A nanobody against a nuclear transport factor 2 family protein

A tyrosine in a loop near the target's C-terminus is the landmark of this site, lying against CDR1 and CDR2 of the starting nanobody. The site also includes a helix and a cluster of phenylalanines. The target is a bacterial protein of the nuclear transport factor 2 family, and the sequence shown may be one domain of it.

Target: MNRDTWVRDLFRCVDAKDSDGWLEFLAPDACFRFGNGAVFEGKSAIREAVTGFFASISSLRHELAETWNHPGSVICRGEVTYTRLDGSTLTIPFVNVLKLDGSLIGDYLIYADTSELYSPSTG

Starting nanobody: QVQLQESGGGLVQPGGSLRLSCAASGDTFSIVRVGWYRQSPGKQRELVATINPVVGAIHVYSVKGRFTISRENAKNAWYLQMNSLKPEDTGVYYCHALLYDREQSWGQGTQVTVSS

In silico complex, binder last:
């Protein structure tokens, strides 16, 4: 199994705001959580949440620095650049912890400090 | 279209507390982010706190630890709990919603005055 290609395809979907393509990586009963945000269970709830989040920003782009592959988990780190609705940008480090359920993601956990994502310069 | 109505402003002494409420009506399922902004006399409107379900609550540094934004799930209402109020917190506080189509909605504002 080529996990480098798999991880690249995953983030291609995220960076394209392709919620449907991204959700194909997730198990039907997957859980999703971004930092201190709410836990979302199941693809329907996750789709609604993620689509809403994508609407709150102009674009995003991930730069992968390292990926660790283990049986049952994949951990990725790098930087993500968000383009706010006013065109300004924020670049921050991120870590994803992806716990697998077979070949699909069962727990999708994102860690990044988004405290400046919606700063006063928006708008 | 979404309509927002703030309440809970008033006059309070330094160190006191207020709870602002924002009630939403209309096409409320379109709301993707809610925020509280404030405008002090002679200054521009500035973000105080914002909340969205994915990334959670975000508070600007000057109010972190003193103010808490939250959502009432069943009522399409959002709150700003304001503790340890300072004279610098005086201003008109506005509720703001960002919608899926990137339209924005603002409330009328509620006055908060912190003075001895």
């Amino acid at each position: 199994m080529n996990r480098d290609t798999w991880v690249r395809d995953l983030f291609r979907c995220v960076d394209a705001k392709d919620s449907d393509g991204w959700l194909e990586f997730l198990a039907p009963d997957a859980c999703f959580r971004f930092g201190n945000g709410a836990v979302f269970e199941g693809k329907s709830a996750i789709r609604e949440a993620v689509t809403g989040f994508f609407a709150s920003i102009s674009s995003l782009r991930h730069e992968l620095a390292e990926t660790w592959n283990h049986p049952g988990s994949v951990i990725c780190r790098g930087e993500v650049t968000y383009t706010r609705l006013d065109g300004s940008t924020l670049t921050i480090p991120f870590v994803n912890v992806l716990k697998l359920d077979g070949s699909l993601i069962g727990d999708y956990l994102i860690y990044a400090d988004t405290s400046e994502l919606y700063s006063p310069s928006t708008g | 279209q979404v309509q927002l109505q703030e309440s809970g402003g008033g006059l309070v002494q330094p160190g006191g507390s207020l709870r602002l409420s924002c009630a939403a009506s209309g096409d409320t399922f379109s709301i993707v982010r809610v925020g509280w902004y404030r405008q002090s006399p002679g200054k521009q409107r500035e973000l105080v706190a914002t909340i969205n379900p994915v990334v959670g609550a975000i508070h600007v540094y000057s109010v972190k630890g003193r103010f808490t934004i939250s959502r009432e799930n069943a009522k399409n209402a959002w709150y700003l709990q304001m503790n340890s109020l300072k004279p610098e917190d005086t201003g008109v506080y506005y509720c703001h919603a960002l919608l899926y189509d990137r339209e924005q909605s603002w409330g009328q504002g509620t006055q908060v005055t912190v003075s001895s």

The structures are computed, and every statement about binding is inferred from them, with nothing measured. Residues are numbered sequentially along each chain, not by an antibody scheme. All replacements are in the nanobody. Each mutant is made from the best design so far and compared with it.

What does V32I, in CDR1, do to the starting design?

Prediction: Binding is reduced. V32 rests against target G52 in the helix, whereas the isoleucine mutant has no reliable modelled pose. A glycine lets a neighbor come very close to the backbone, so there may be no room for another carbon. V32 stays.

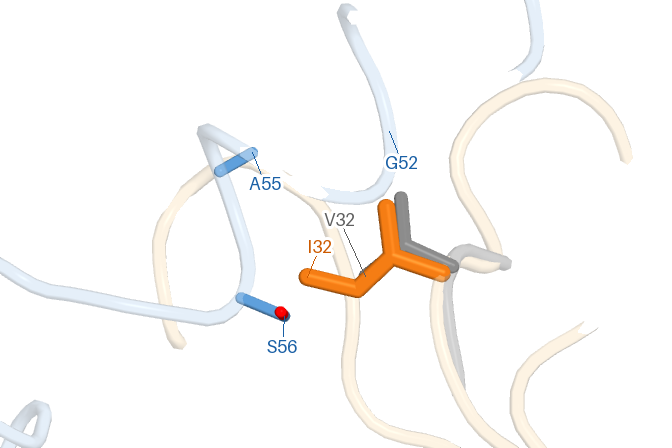
V32I is shown with target G52, A55 and S56, with the old side chain in gray, the new one in orange and target residues in blue. These views use one predicted model apiece and draw its polar contacts as dashes; only those that persist from model to model count as bonds in the text.

How does I58Y, in CDR2, fare?

Prediction: It is computed to be unfavorable. I58 lies against target S115 and Y118, the landmark tyrosine. With tyrosine at 58 the complex cannot be modelled with confidence, perhaps because the ring is too large for this spot. I58 is kept.

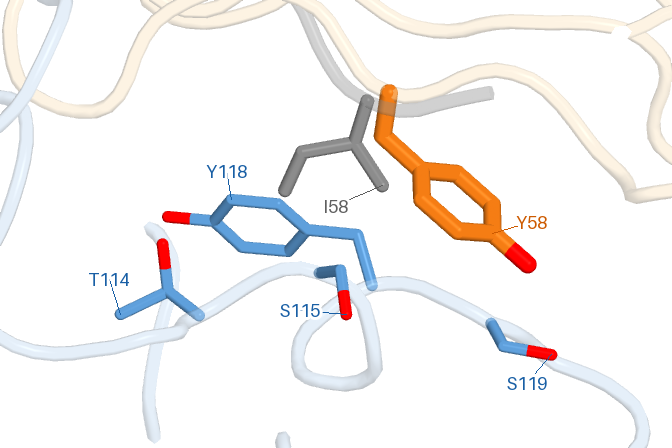
I58Y is shown with target T114, S115, Y118 and S119.

What follows from V55L, also in CDR2?

Prediction: Binding is greatly improved. Valine touches target F34 and F53, and leucine keeps both while reaching T114 and Y118. Its extra length seems to bridge the phenylalanine cluster and the C-terminal loop. The gain comes despite the loss of two hydrogen bonds, from the backbone of nanobody P53 to that of target A38 and from nanobody Y100 to the backbone of target E48. V55L is carried forward.

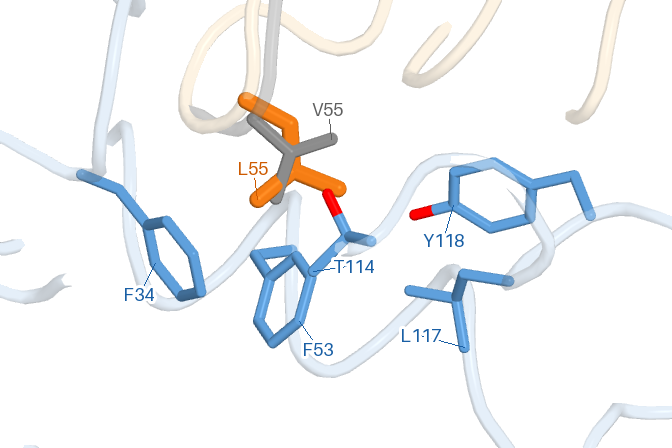
V55L is shown with target F34, F53, T114, L117 and Y118.

What is the effect of L98F/Y100I in CDR3?

Prediction: The pair is strongly disfavored by the calculation. L98 sits against target S56 and L85, and Y100 lies along the helix at T51, G52 and A55. The mutant has no dependable pose, so crowding at 98 and loss of the ring at 100 cannot be told apart as causes. Neither replacement is kept.

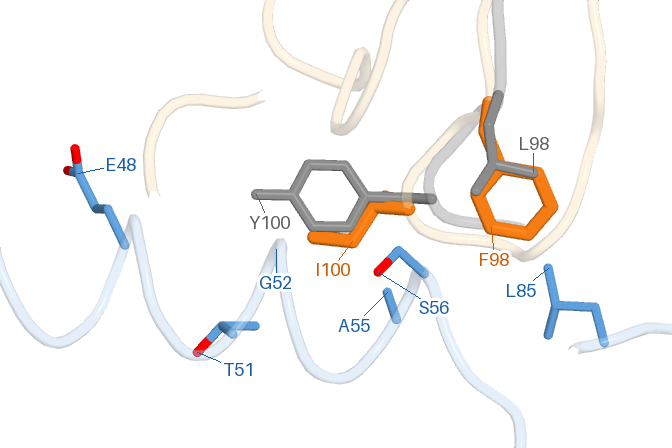
L98F/Y100I is shown with target E48, T51, G52, A55, S56 and L85.

What happens with the small, polar replacement I58N?

Prediction: Binding is sharply reduced. Asparagine still touches target S115 but loses Y118, and a new contact between framework L47 and target S119 does not compensate. A nonpolar side chain against the tyrosine ring appears to matter, and I58 remains.

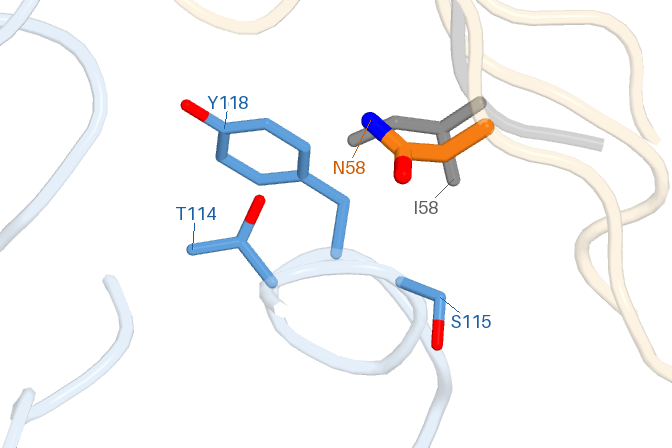
I58N is shown with target T114, S115 and Y118.

How does R33L/P53E, spanning CDR1 and CDR2, compare?

Prediction: It is predicted to be beneficial. Leucine at 33 lies against target Y118 as arginine did, but brings no charge to the interface. Glutamate at 53 rests on target F40, where proline only grazed A38 and F40, and nanobody L47 gains contact with target S119. Either replacement could be responsible, and both are carried forward.

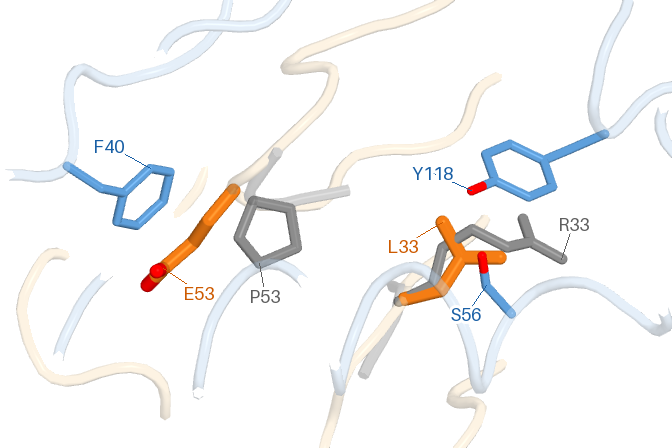
R33L/P53E is shown with target F40, S56 and Y118.

What comes of E53M/Y100F?

Prediction: The pair is predicted to weaken binding. Methionine keeps the contact with target F40 and adds A49, while phenylalanine touches target T51 just as tyrosine does. These contacts do not explain the decline. The mutant is set aside.

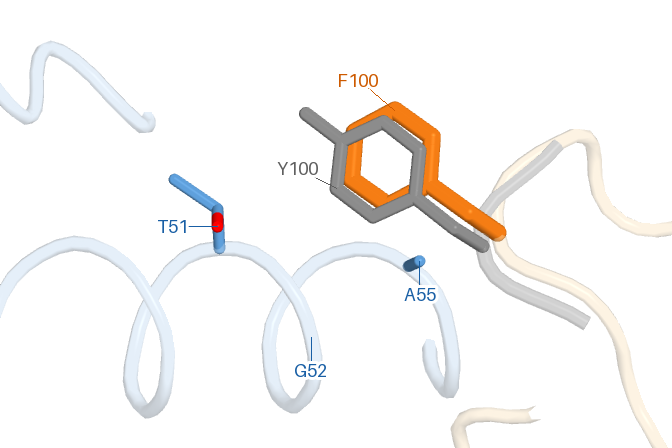
Y100F is shown with target T51, G52 and A55.

What does T50M/I58A do in CDR2?

Prediction: It is computed to be highly unfavorable. Methionine at 50 meets target Y118 as threonine does, but alanine at 58 loses Y118 and only brushes S115. The resemblance to I58N suggests that uncovering the tyrosine is costly, although T50M may contribute. Both are dropped.

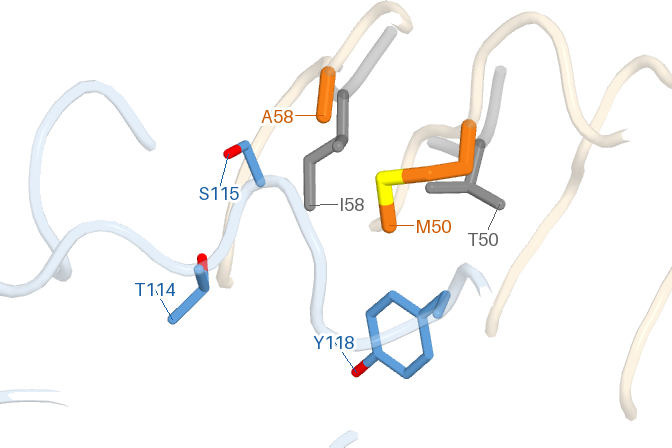
T50M/I58A is shown with target T114, S115 and Y118.

How do the aromatic replacements E53F/R102Y fare?

Prediction: Binding is much reduced. In CDR3, R102 sits near the like charge of target K17, but it hydrogen bonds to the backbone of target A55 and I57 and lies against L85. Tyrosine touches A55 and L85 and trades those backbone bonds for one to K17. Phenylalanine at 53 adds target A49 to F40, as methionine did. The lost backbone bonds or a hydrophobic residue at 53 could be the cost, and neither replacement is retained.

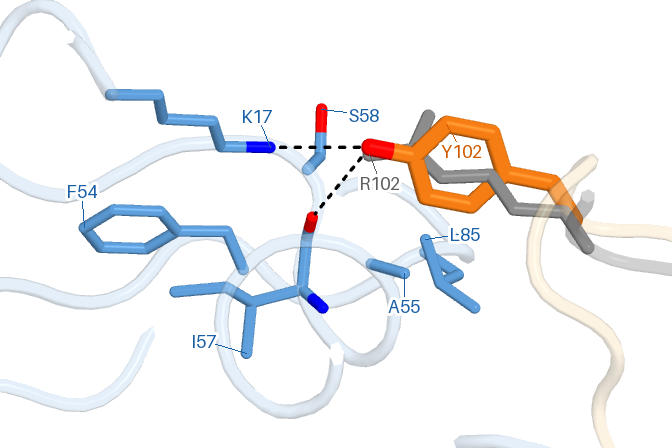
R102Y is shown with target K17, F54, A55, I57, S58 and L85.

What is the result of T50I/L55F?

Prediction: The calculation strongly disfavors it. Isoleucine at 50 keeps the contact with target Y118. Phenylalanine at 55 still meets target F34, F53 and Y118 but loses T114. The rigid ring may fit less well than leucine, though the larger residue at 50 could also be at fault. T50 and L55 stay.

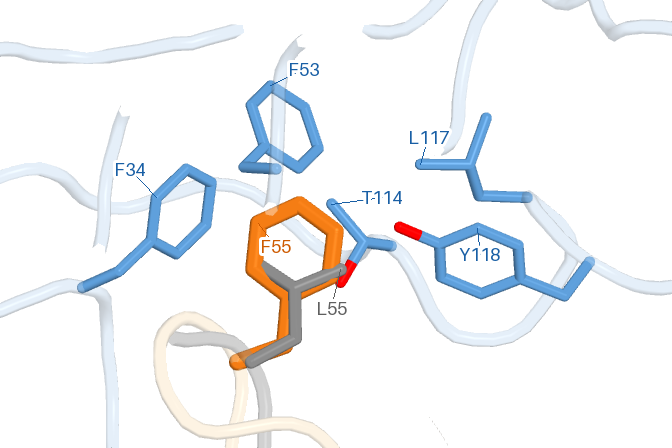
L55F is shown with target F34, F53, T114, L117 and Y118.

What does V32T/Y100H do along the target helix?

Prediction: Binding is essentially unchanged. Threonine, close to valine in size, stays against target G52 and adds a hydrogen bond to its backbone. Histidine at 100 touches target G52 in place of T51. Taken with V32I, this suggests that size matters more than polarity at 32. The best design so far stands.

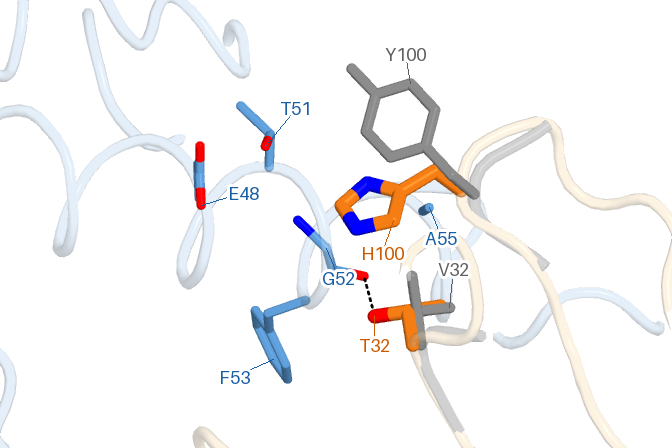
V32T/Y100H is shown with target E48, T51, G52, F53 and A55.

What about N52S/R102H, in CDR2 and CDR3?

Prediction: The pair is predicted to be about neutral. N52 hydrogen bonds to target Y118, whereas serine makes no lasting contact. Histidine at 102 keeps target L85 and the backbone bond to A55, loses the bond to I57, and removes the charge conflict with K17. Losses and relief may cancel, and neither lost bond looks essential. The mutant is not adopted.

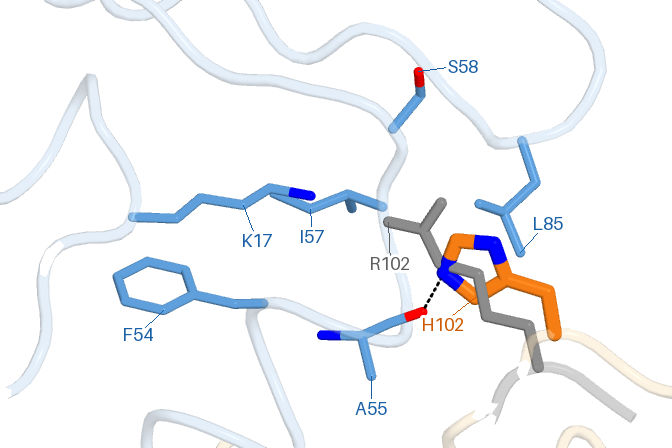
R102H is shown with target K17, F54, A55, I57, S58 and L85.

How does CDR2 respond to T50R/V54T?

Prediction: The pair is predicted to weaken binding severely. T50 touches target Y118, and V54 sits among target F34, A49 and F53. No trustworthy pose emerges for the mutant. A long, charged side chain at 50 or a hydroxyl in the nonpolar cluster could each account for this. Both are discarded.

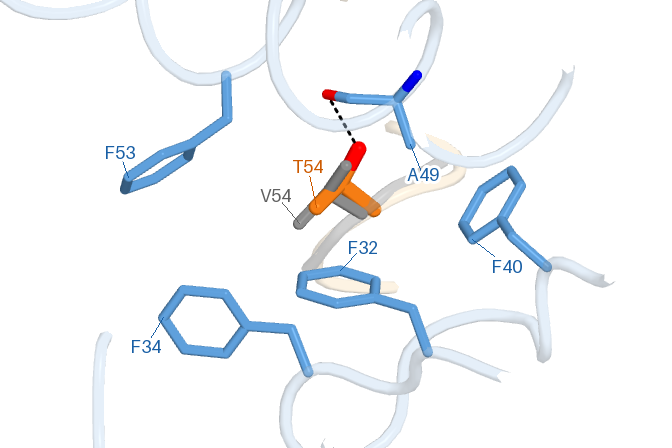
V54T is shown with target F32, F34, F40, A49 and F53.

What happens with L33D/R102H?

Prediction: It is predicted to be strongly deleterious. L33 lies against target Y118 and R102 grips the target backbone at A55 and I57, but the mutant's placement is uncertain. Since R102H is tolerated alongside N52S, the likelier cause is aspartate, whose short side chain would put a negative charge beside the tyrosine ring. Neither is kept.

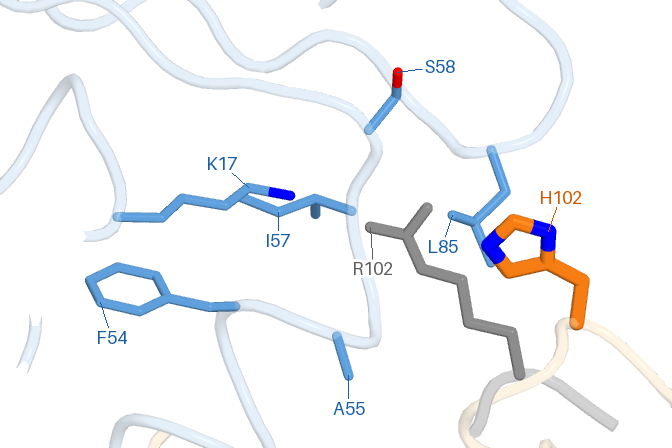
R102H is shown with target K17, F54, A55, I57, S58 and L85.

What is the effect of V54L/Y100R?

Prediction: Binding is improved. Leucine at 54 keeps target F34, A49 and F53 and extends to F32 and V50, apparently filling the cluster more completely. Where tyrosine at 100 simply touched target T51, arginine hydrogen bonds to it and forms a salt bridge with target E48. Both changes suit their surroundings, so the credit cannot be divided. Both are carried forward.

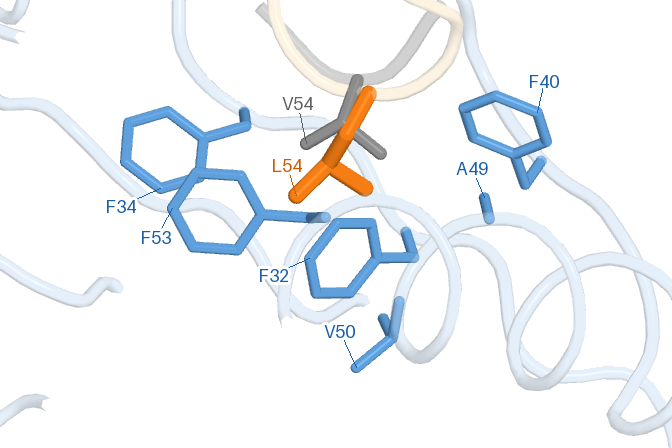
V54L is shown with target F32, F34, F40, A49, V50 and F53.

How does L33N/I58L compare?

Prediction: The calculation disfavors it. Asparagine at 33 still touches target Y118, though with a polar group. Leucine at 58 keeps target S115 but exchanges Y118 for T114. Nanobody Y37 gains a hydrogen bond to the backbone of target Y118 and a contact with P120, yet these seem not to offset the poorer nonpolar cover of the ring. The mutant is not adopted.

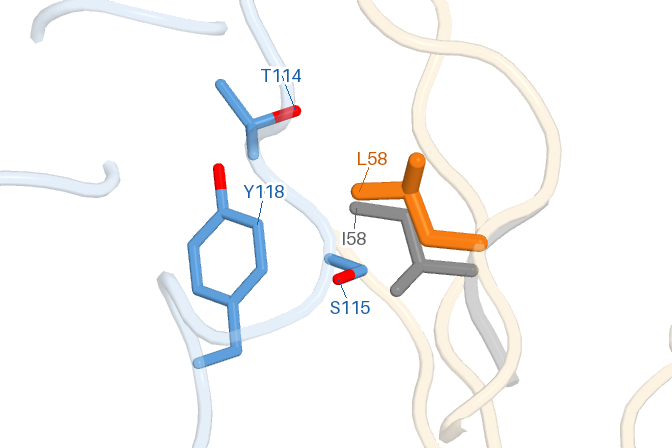
I58L is shown with target T114, S115 and Y118.

The best design overall carries R33L/P53E/V54L/V55L/Y100R. Its interface is modelled with confidence, and its predicted binding is much stronger than that of the start.

Final nanobody: QVQLQESGGGLVQPGGSLRLSCAASGDTFSIVLVGWYRQSPGKQRELVATINELLGAIHVYSVKGRFTISRENAKNAWYLQMNSLKPEDTGVYYCHALLRDREQSWGQGTQVTVSS

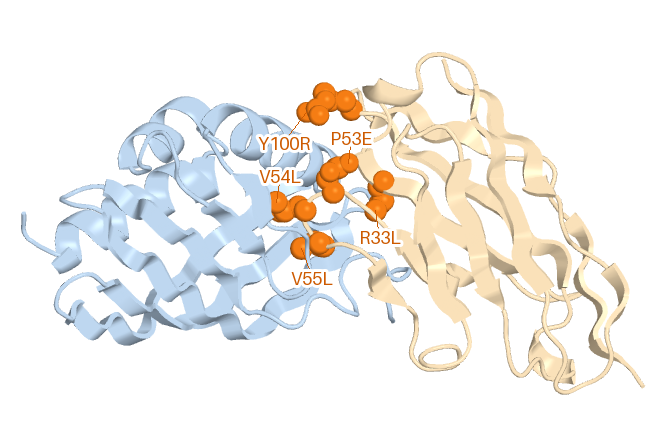
The whole final complex is shown with the target in pale blue, the nanobody in pale orange and the side chains that differ from the start as orange spheres.

The predictions favor a hydrophobic CDR2 tip, with leucines at 54 and 55 against target F34 and F53. L55, which also reaches target T114 and Y118, is the one gain traced to a single replacement. Around target Y118 they favor L33, a small T50 and especially I58, since every mutant altered at 58 is predicted to bind less well. The hydrogen bond from nanobody N52 appears more dispensable.

Along the target helix, they favor a valine-sized residue at 32 against G52 and arginine at 100 facing E48 and T51. L98 and R102 cover target L85, with R102 also bonding to the target backbone and histidine appearing tolerable in its place.

The calculations argue against extra bulk at 32 and against an aromatic or small polar residue at 58. With less certainty, because these were tested in pairs, they also disfavor larger residues at 50, aspartate or asparagine at 33, methionine or phenylalanine at 53, threonine at 54, and phenylalanine at 55 or 98.